How can a small helical protein grip a surface built mostly of loops, where greasy side chains lie among charges and exposed backbone? Any polar group it covers gives up water and needs a partner in exchange. That is the problem posed by this site on a carboxypeptidase-like regulatory domain-containing protein from Maribacter.

Target sequence: MINRNMKNFFAFCFFLFTAAAFSQNQGAIRGTVADKAMNNEPMLFANVQLKGADTSFQTNFHGNFEISELNPGIHTLVVSYAGYETQEIEVVVKSNEITEVYSEVSPMQINFDDVEGMDAVLKEDTLRK

Starting minibinder, 66 residues: DDEEYIIKKLQRYIYFLIYLAALENGKLDEAEKALDQIEELANDNQEEKIKKYSEKLEALKKAQAQ

In silico complex, binder last:
Amino acid sequence: MINRNMKNFFAFCFFLFTAAAFSQNQGAIRGTVADKAMNNEPMLFANVQLKGADTSFQTNFHGNFEISELNPGIHTLVVSYAGYETQEIEVVVKSNEITEVYSEVSPMQINFDDVEGMDAVLKEDTLRK
Amino acid sequence: DDEEYIIKKLQRYIYFLIYLAALENGKLDEAEKALDQIEELANDNQEEKIKKYSEKLEALKKAQAQ
């Protein structure tokens, strides 16, 4: 039979260990979404969602967002905007830290940042007929 | 000051969506009109990008006219 004082001591120690772990467990992500189509102008009201979560966030008028109260570990952000290609970003969140993220989003139909690399293709199309 | 900046940014975004939709539907004249509005609202640091969009659109219009 375990001594009652020893049971209470172990339970108290376990509680202290558990409480400390939870109190030190959460981090945050802060980031910026930029519009590559407009020379990396901050993109307002872009949707930022944690992959596998039901909640989403939006960038503000300066293209910034913040997601708080995250467990440490790898989180995947899904950054989307109407008419633009969706970006997935893996972020390592650390306990009691704010991890900063920068995302660049491009239009779906034509990647205008690659236009110089695609100029030969477009020139070929214009010469055809 | 800040309000004018935000309004112009929203206007550029709206016209850019119109531009993309017009391109998707092959309505290059409508895409050109939208791009003209974007150019009017553009900041100095966006002129090179808009010029590239305009050149690409003009090439697409020439290809379509054939």
């Amino acid at each position: 039979m375990i001594n009652r004082n020893m049971k209470n001591f172990f339970a108290f120690c376990f509680f202290l260990f558990t409480a400390a772990a939870f109190s030190q467990n959460q981090g945050a992500i802060r980031g910026t979404v930029a519009d590559k189509a407009m020379n990396n102008e901050p993109m307002l009201f872009a949707n930022v969602q944690l992959k596998g979560a039901d909640t989403s966030f939006q960038t503000n008028f300066h293209g910034n967002f913040e997601i708080s109260e995250l467990n440490p570990g790898i989180h995947t952000l899904v950054v989307s905007y109407a008419g633009y290609e969706t970006q997935e970003i893996e972020v390592v969140v650390k306990s009691n830290e704010i991890t900063e993220v920068y995302s660049e989003v491009s239009p779906m139909q034509i990647n205008f940042d690659d236009v110089e690399g695609m100029d030969a293709v477009l020139k070929e199309d214009t010469l055809r007929k | 000051d800040d309000e004018e900046y935000i309004i112009k940014k929203l206007q550029r975004y709206i016209y850019f969506l119109i531009y993309l939709a017009a391109l998707e539907n092959g309505k290059l004249d409508e895409a050109e009109k939208a791009l003209d509005q974007i150019e009017e609202l553009a900041n100095d640091n966006q002129e090179e990008k808009i010029k590239k969009y305009s050149e690409k659109l003009e090439a697409l219009k020439k290809a379509q006219a054939q």

Every structure and every effect on binding described here is predicted by computer, not measured. Each design mutates the running best, initially the starting binder, which has no reliably modelled position on the target.

Briefly, what should Gln46→Arg, in the binder's third helix, do to binding?

Prediction: Impair it. Neither version settles convincingly on the target, so there are no contacts to explain the difference.

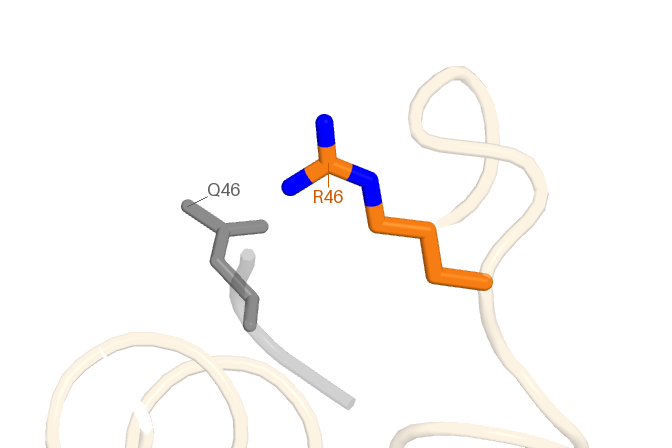
Gln46→Arg, overlaid, with the old side chain gray and the new orange; target residues, blue in other close-ups, are too distant to draw. Dashes in these pictures mark polar contacts in a single prediction; the discussion ignores those that don't recur across predictions.

What would you expect Tyr13→Gln, in the first helix, to do to binding strength?

Prediction: Probably strengthen it greatly. A defined complex appears, in which Gln13 rests against target Leu44 and hydrogen-bonds to its backbone and to target Tyr81. An amide can both donate and accept hydrogen bonds, which seems to suit this spot. This design becomes the running best.

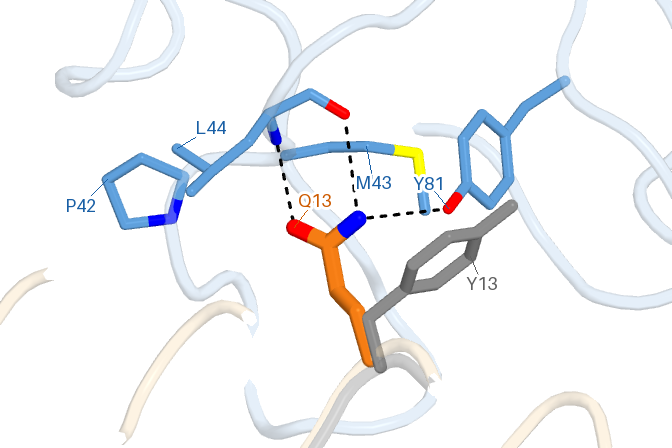
Tyr13→Gln, overlaid, with target Pro42, Met43, Leu44 and Tyr81.

What consequence does Leu17→Tyr, one turn along, have for modelled binding?

Prediction: Binding becomes weaker. Leucine lies against the rings of target Tyr81 and Tyr84, whereas tyrosine meets only target Ala82. The longer, rigid side chain probably cannot occupy the same niche.

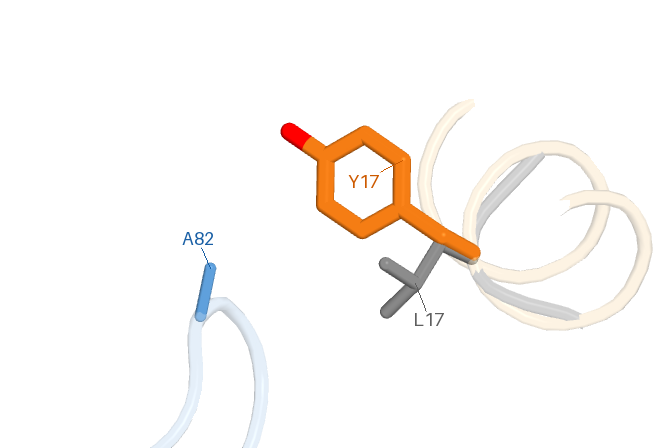
Leu17→Tyr, overlaid, with target Ala82.

In short, how should Ile6→Leu/Ile50→Arg affect binding?

Prediction: Impair it severely, leaving no dependable placement. Ile6, in the first helix, touches target Phe61, while Ile50, in the third, has no steady target partner. Reshaping that contact or disturbing the binder's own packing with a charge could each be responsible.

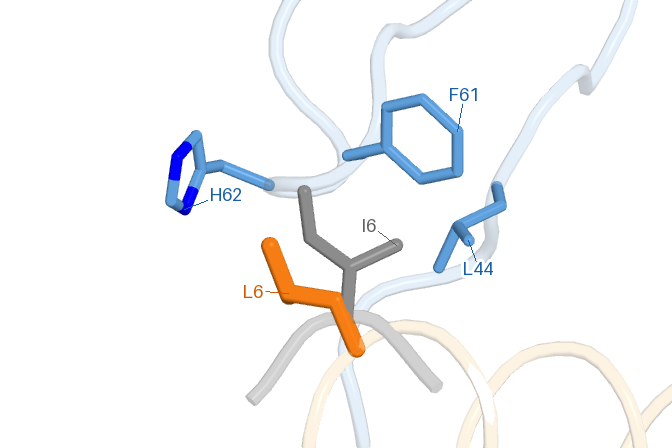
Ile6→Leu with target Leu44, Phe61 and His62.

What would you expect from Phe16→Gly, in the first helix?

Prediction: Probably much weaker binding. The phenyl ring nestles among target Ala37, Met38, Tyr84 and Pro107. Glycine holds none of them, and the binder shifts. Removing the ring likely empties a hydrophobic pocket, and glycine may also loosen the helix.

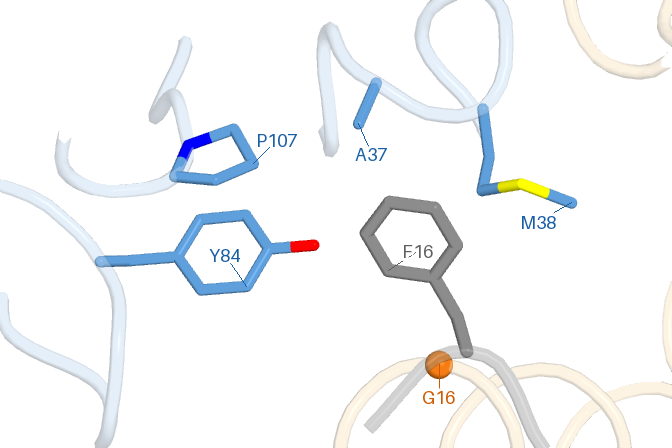
Phe16→Gly with target Ala37, Met38, Tyr84 and Pro107.

What follows for computed binding from Tyr53→Trp, in the third helix?

Prediction: Binding becomes weaker. Tyrosine leans on target Ala37 and hydrogen-bonds to its backbone. Tryptophan covers target Ala37 and Met38 but lacks that bond, and binder Ile38 loses target Met38. New hydrogen bonds from binder Lys49 to the same loop apparently do not compensate.

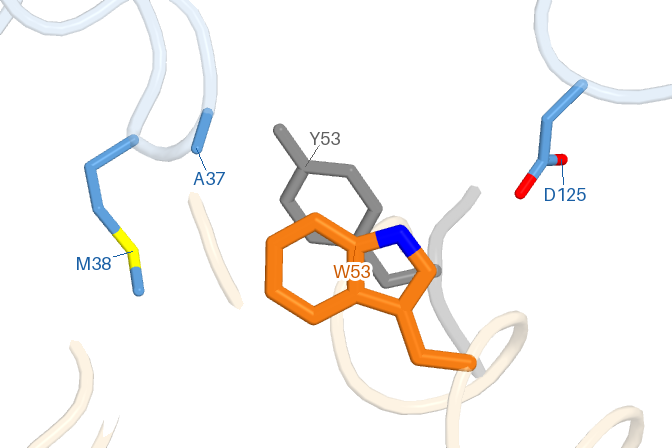
Tyr53→Trp with target Ala37, Met38 and Asp125.

Briefly, what should Gln13→Arg do to binding?

Prediction: Impair it badly. Glutamine's hydrogen bonds to target Leu44 and Tyr81 give way to a complex too uncertain to read. Arginine is longer and charged, and its side chain cannot accept hydrogen bonds, any of which could spoil the fit.

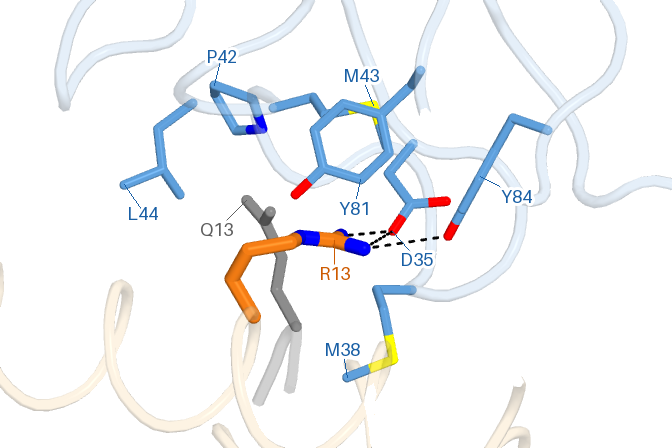
Gln13→Arg with target residues including Asp35, Leu44 and Tyr81.

How would you expect Tyr53→Ile to change binding, if at all?

Prediction: Probably weaken it greatly. Isoleucine only grazes target Ala37 and Met38, and binder Gln46 stops resting on that methionine. Like tryptophan, isoleucine forfeits the backbone hydrogen bond, but it also gives up close packing, which may explain the larger loss.

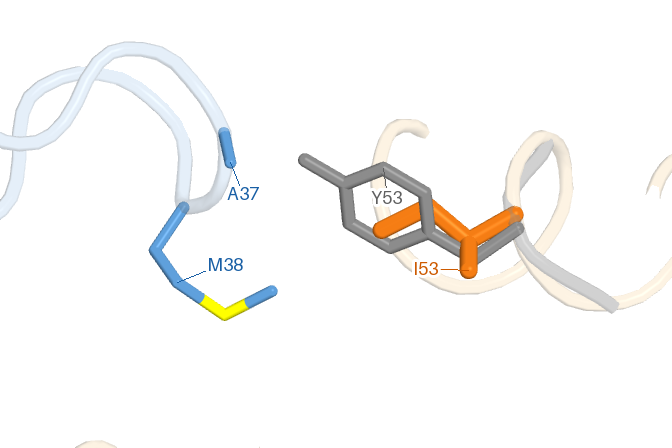
Tyr53→Ile, overlaid, with target Ala37 and Met38.

What consequence does Leu23→Arg, late in the first helix, have for modelled binding?

Prediction: Binding becomes weaker. Both side chains contact target Ile110, and binder Glu24 now joins in, so the contacts offer no clear explanation. A charge may simply be less welcome beside that hydrocarbon.

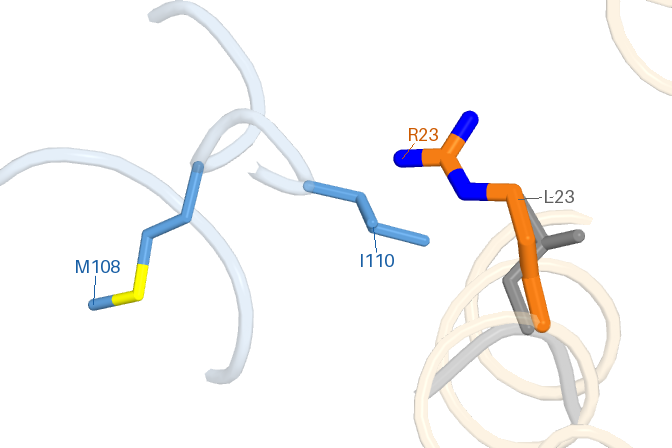
Leu23→Arg, overlaid, with target Met108 and Ile110.

In short, how should Gln46→Val/Lys49→Asn, both in the third helix, affect binding?

Prediction: Improve it. Valine gives up glutamine's hydrogen bonds to target Glu41 and the Met38 backbone but sits against both residues. Where lysine only skims the target loop, Asn49 bonds to its Ala37 backbone and contacts its Met38 and Asn39. Binder Asn45 gains a hydrogen bond to target Asn39, though binder Ile38 loses target Met38. Shorter side chains may let the loop settle closer, but neither mutation can be credited alone. Both enter the running best.

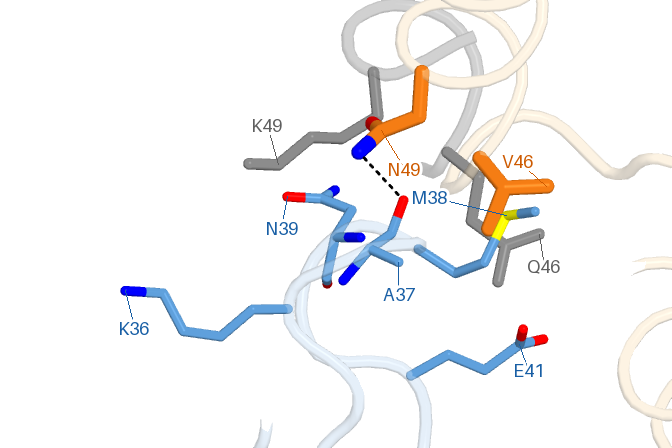
Gln46→Val/Lys49→Asn with target Lys36, Ala37, Met38, Asn39 and Glu41.

What would you expect Lys9→Arg, in the first helix, to do to binding?

Prediction: Probably strengthen it. Lysine touches only target Leu44. Arginine keeps that contact, forms salt bridges with target Asp35 and Glu41, and hydrogen-bonds to the backbone of target Pro42. Binder Tyr5 also bonds to target Glu41. The charge is unchanged, so the reach and multiple donors of the guanidinium group likely matter. Arg9 is carried forward.

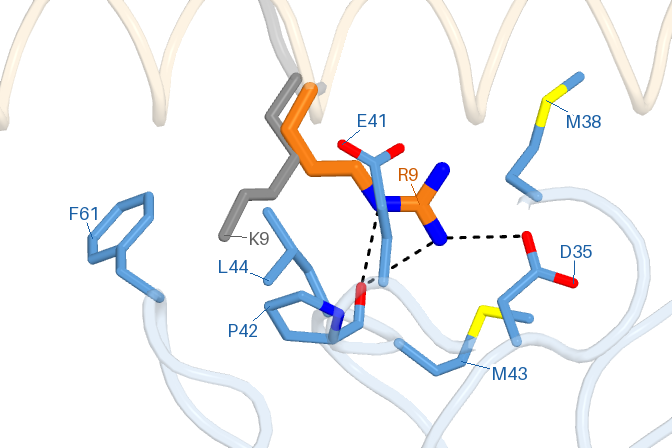
Lys9→Arg with target residues including Asp35, Glu41, Pro42 and Leu44.

What follows for computed binding from Gln13→Leu/Ile50→Tyr?

Prediction: Binding becomes far weaker, with no trustworthy arrangement of the two chains. Leucine is near glutamine in size but cannot make its hydrogen bonds to target Leu44 and Tyr81. That is a plausible cause, although replacing Ile50, which only brushes target Met38, may contribute.

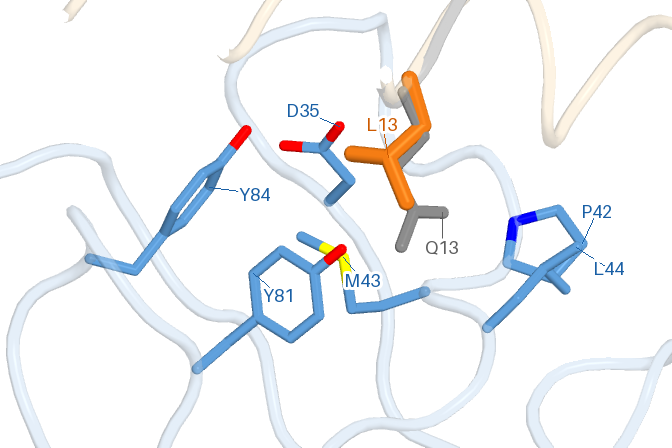
Gln13→Leu, laid onto the earlier complex, with target residues including Met43, Leu44 and Tyr81.

Briefly, what should Arg9→Tyr/Leu20→Trp, both in the first helix, do to binding?

Prediction: Impair it sharply. Tyr9 bonds to the backbone of target Leu44 but cannot replace the salt bridges. Trp20 exchanges leucine's hold on target Pro107 for glancing contact with target Met108, Gln109 and Ile110. The binder moves and its Gln13 loses the backbone hydrogen bond. Either mutation could drive this.

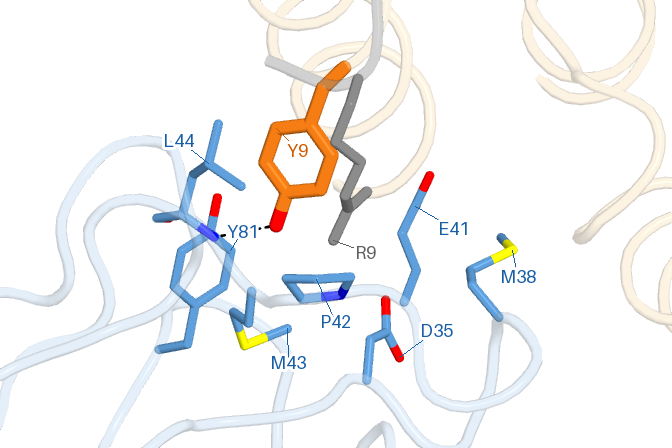
Arg9→Tyr with target residues including Asp35, Glu41 and Leu44.

What, if anything, would you expect Glu48→Asp to do to binding?

Prediction: Probably next to nothing. Neither acid at this third-helix position steadily engages the target. Contacts appear elsewhere with target Met118 and Val121, without evident benefit, and the running best keeps Glu48.

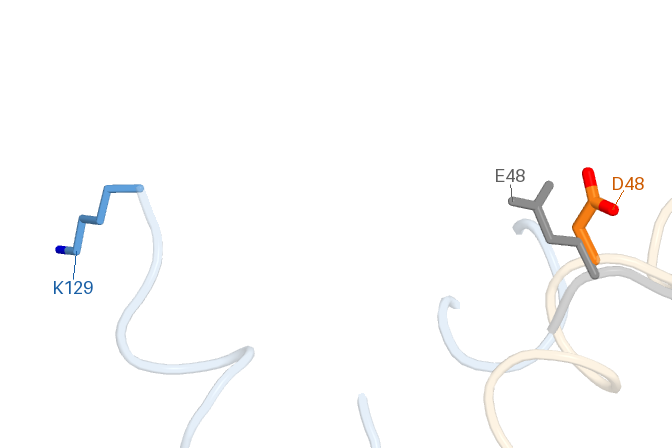
Glu48→Asp with target Lys129.

What consequence does Phe16→Met/Leu23→Phe have for modelled binding?

Prediction: Binding becomes weaker. Met16 only brushes the pocket that the ring fills, and Phe23 scarcely reaches leucine's partner, target Ile110. The binder shifts, losing the hydrogen bond from its Asn45 to target Asn39. Both replacements are hydrophobic, suggesting that shape matters, though their effects cannot be separated.

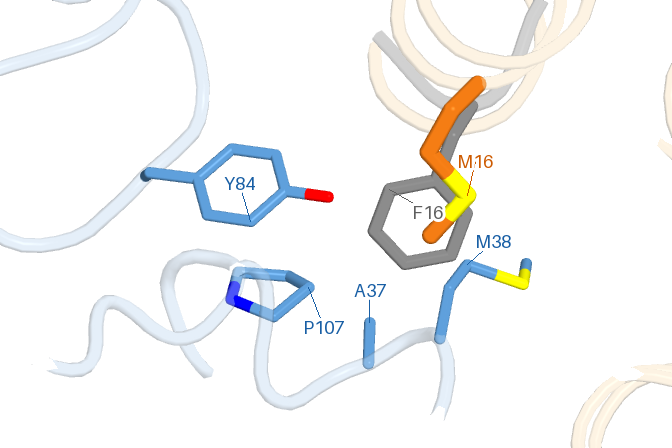
Phe16→Met with target Ala37, Met38, Tyr84 and Pro107.

In short, how should Phe16→Arg affect binding?

Prediction: Impair it greatly. In place of the ring's snug fit, arginine makes faint contact with target Met38 and Tyr84. The binder is displaced, and its Arg9 loses the salt bridge to target Asp35. This largely nonpolar pocket probably offers a charge too little in exchange for water.

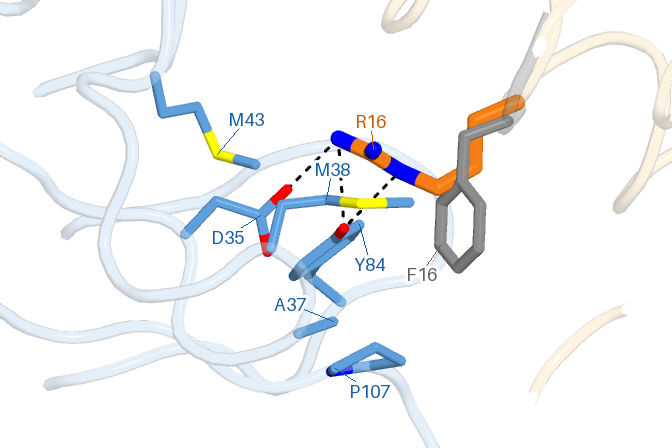
Phe16→Arg with target residues including Asp35, Met38 and Tyr84.

What would you expect Gln13→Tyr, restoring the starting residue, to do to binding now?

Prediction: Probably weaken it greatly. Tyrosine meets target Tyr81 and Tyr84 and bonds to the backbone of target Ala82, but glutamine's bonds to target Leu44 and Tyr81 vanish. The binder shifts, parting its Leu17 from target Tyr81. A hydrogen bond in another place seems to be no substitute.

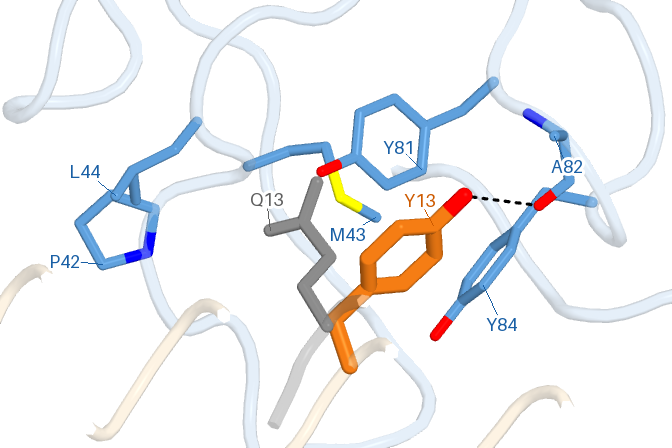
Gln13→Tyr with target residues including Leu44, Tyr81, Ala82 and Tyr84.

What follows for computed binding from Ile6→Arg/Phe16→Tyr?

Prediction: Binding becomes weaker. Arg6 retains target Phe61 and adds a hydrogen bond to target His62, while Tyr16 keeps all of phenylalanine's neighbours, so the contacts do not explain the loss. Burying a hydroxyl at position 16 or a charge at position 6 might carry a cost.

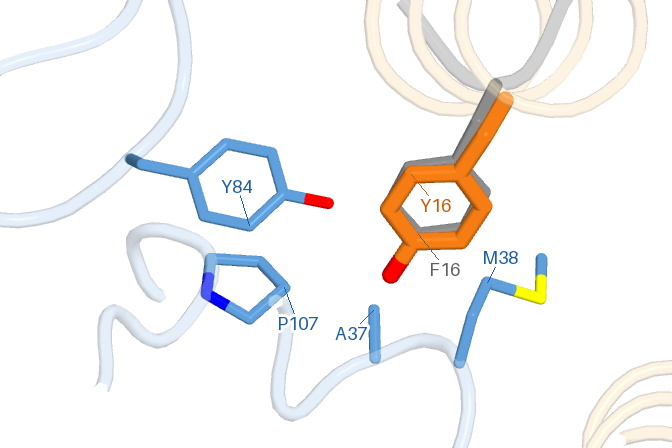
Phe16→Tyr with target Ala37, Met38, Tyr84 and Pro107.

Briefly, what should Ala63→Val, near the end of the third helix, do to binding?

Prediction: No appreciable effect. Alanine skims target Val115 and Met118, whereas valine rests against target Gly117 and Met118, and binder Leu60 reaches target Val121. Extra packing here seems to add little, and Ala63 stays.

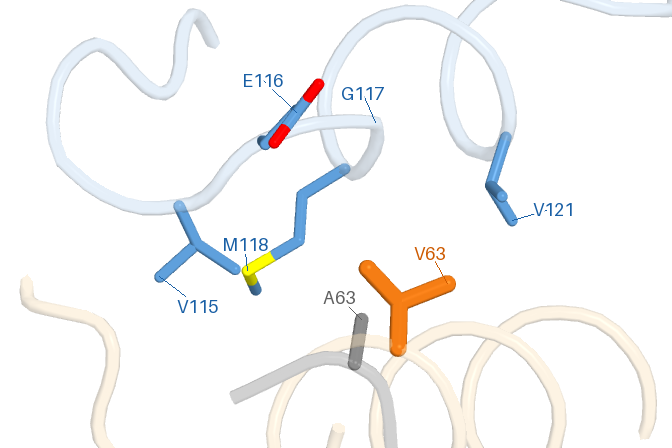
Ala63→Val with target Val115, Glu116, Gly117, Met118 and Val121.

The best design overall carries Lys9→Arg/Tyr13→Gln/Gln46→Val/Lys49→Asn. It has a confidently modelled interface and is predicted to bind far better than the start.

Final sequence: DDEEYIIKRLQRQIYFLIYLAALENGKLDEAEKALDQIEELANDNVEENIKKYSEKLEALKKAQAQ

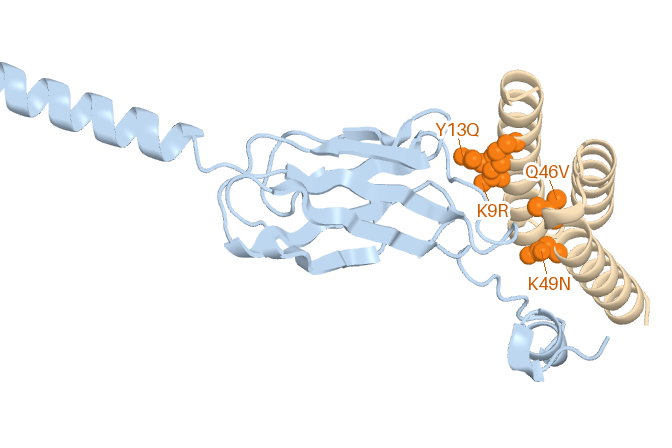
The final complex, with the target pale blue, the binder pale orange and side chains that differ from the start as orange spheres.

What, then, does this target want from a binder? The predictions favor a first helix that combines precise polar contacts with fitted hydrophobic ones. Position 13 calls for glutamine, bonding to target Tyr81 and the Leu44 backbone, and position 9 for arginine, spanning target Asp35 and Glu41. Position 16 prefers a plain phenyl ring among target Ala37, Met38, Tyr84 and Pro107. Leucines at 17 and 23 extend the nonpolar face, as do binder Ile6 and Leu20, although those two are never varied alone.

On the third helix, the predictions favor compact Val46 and Asn49 together against the target loop from Ala37 to Glu41, with binder Tyr53 supplying both a ring and a hydrogen bond to the loop's backbone. They argue against replacing the amide at 13, emptying or charging the pocket around 16, putting a charge at 23, or fitting larger rings at 17 and 53. Conservative mutations at 48 and 63 are expected to make little difference.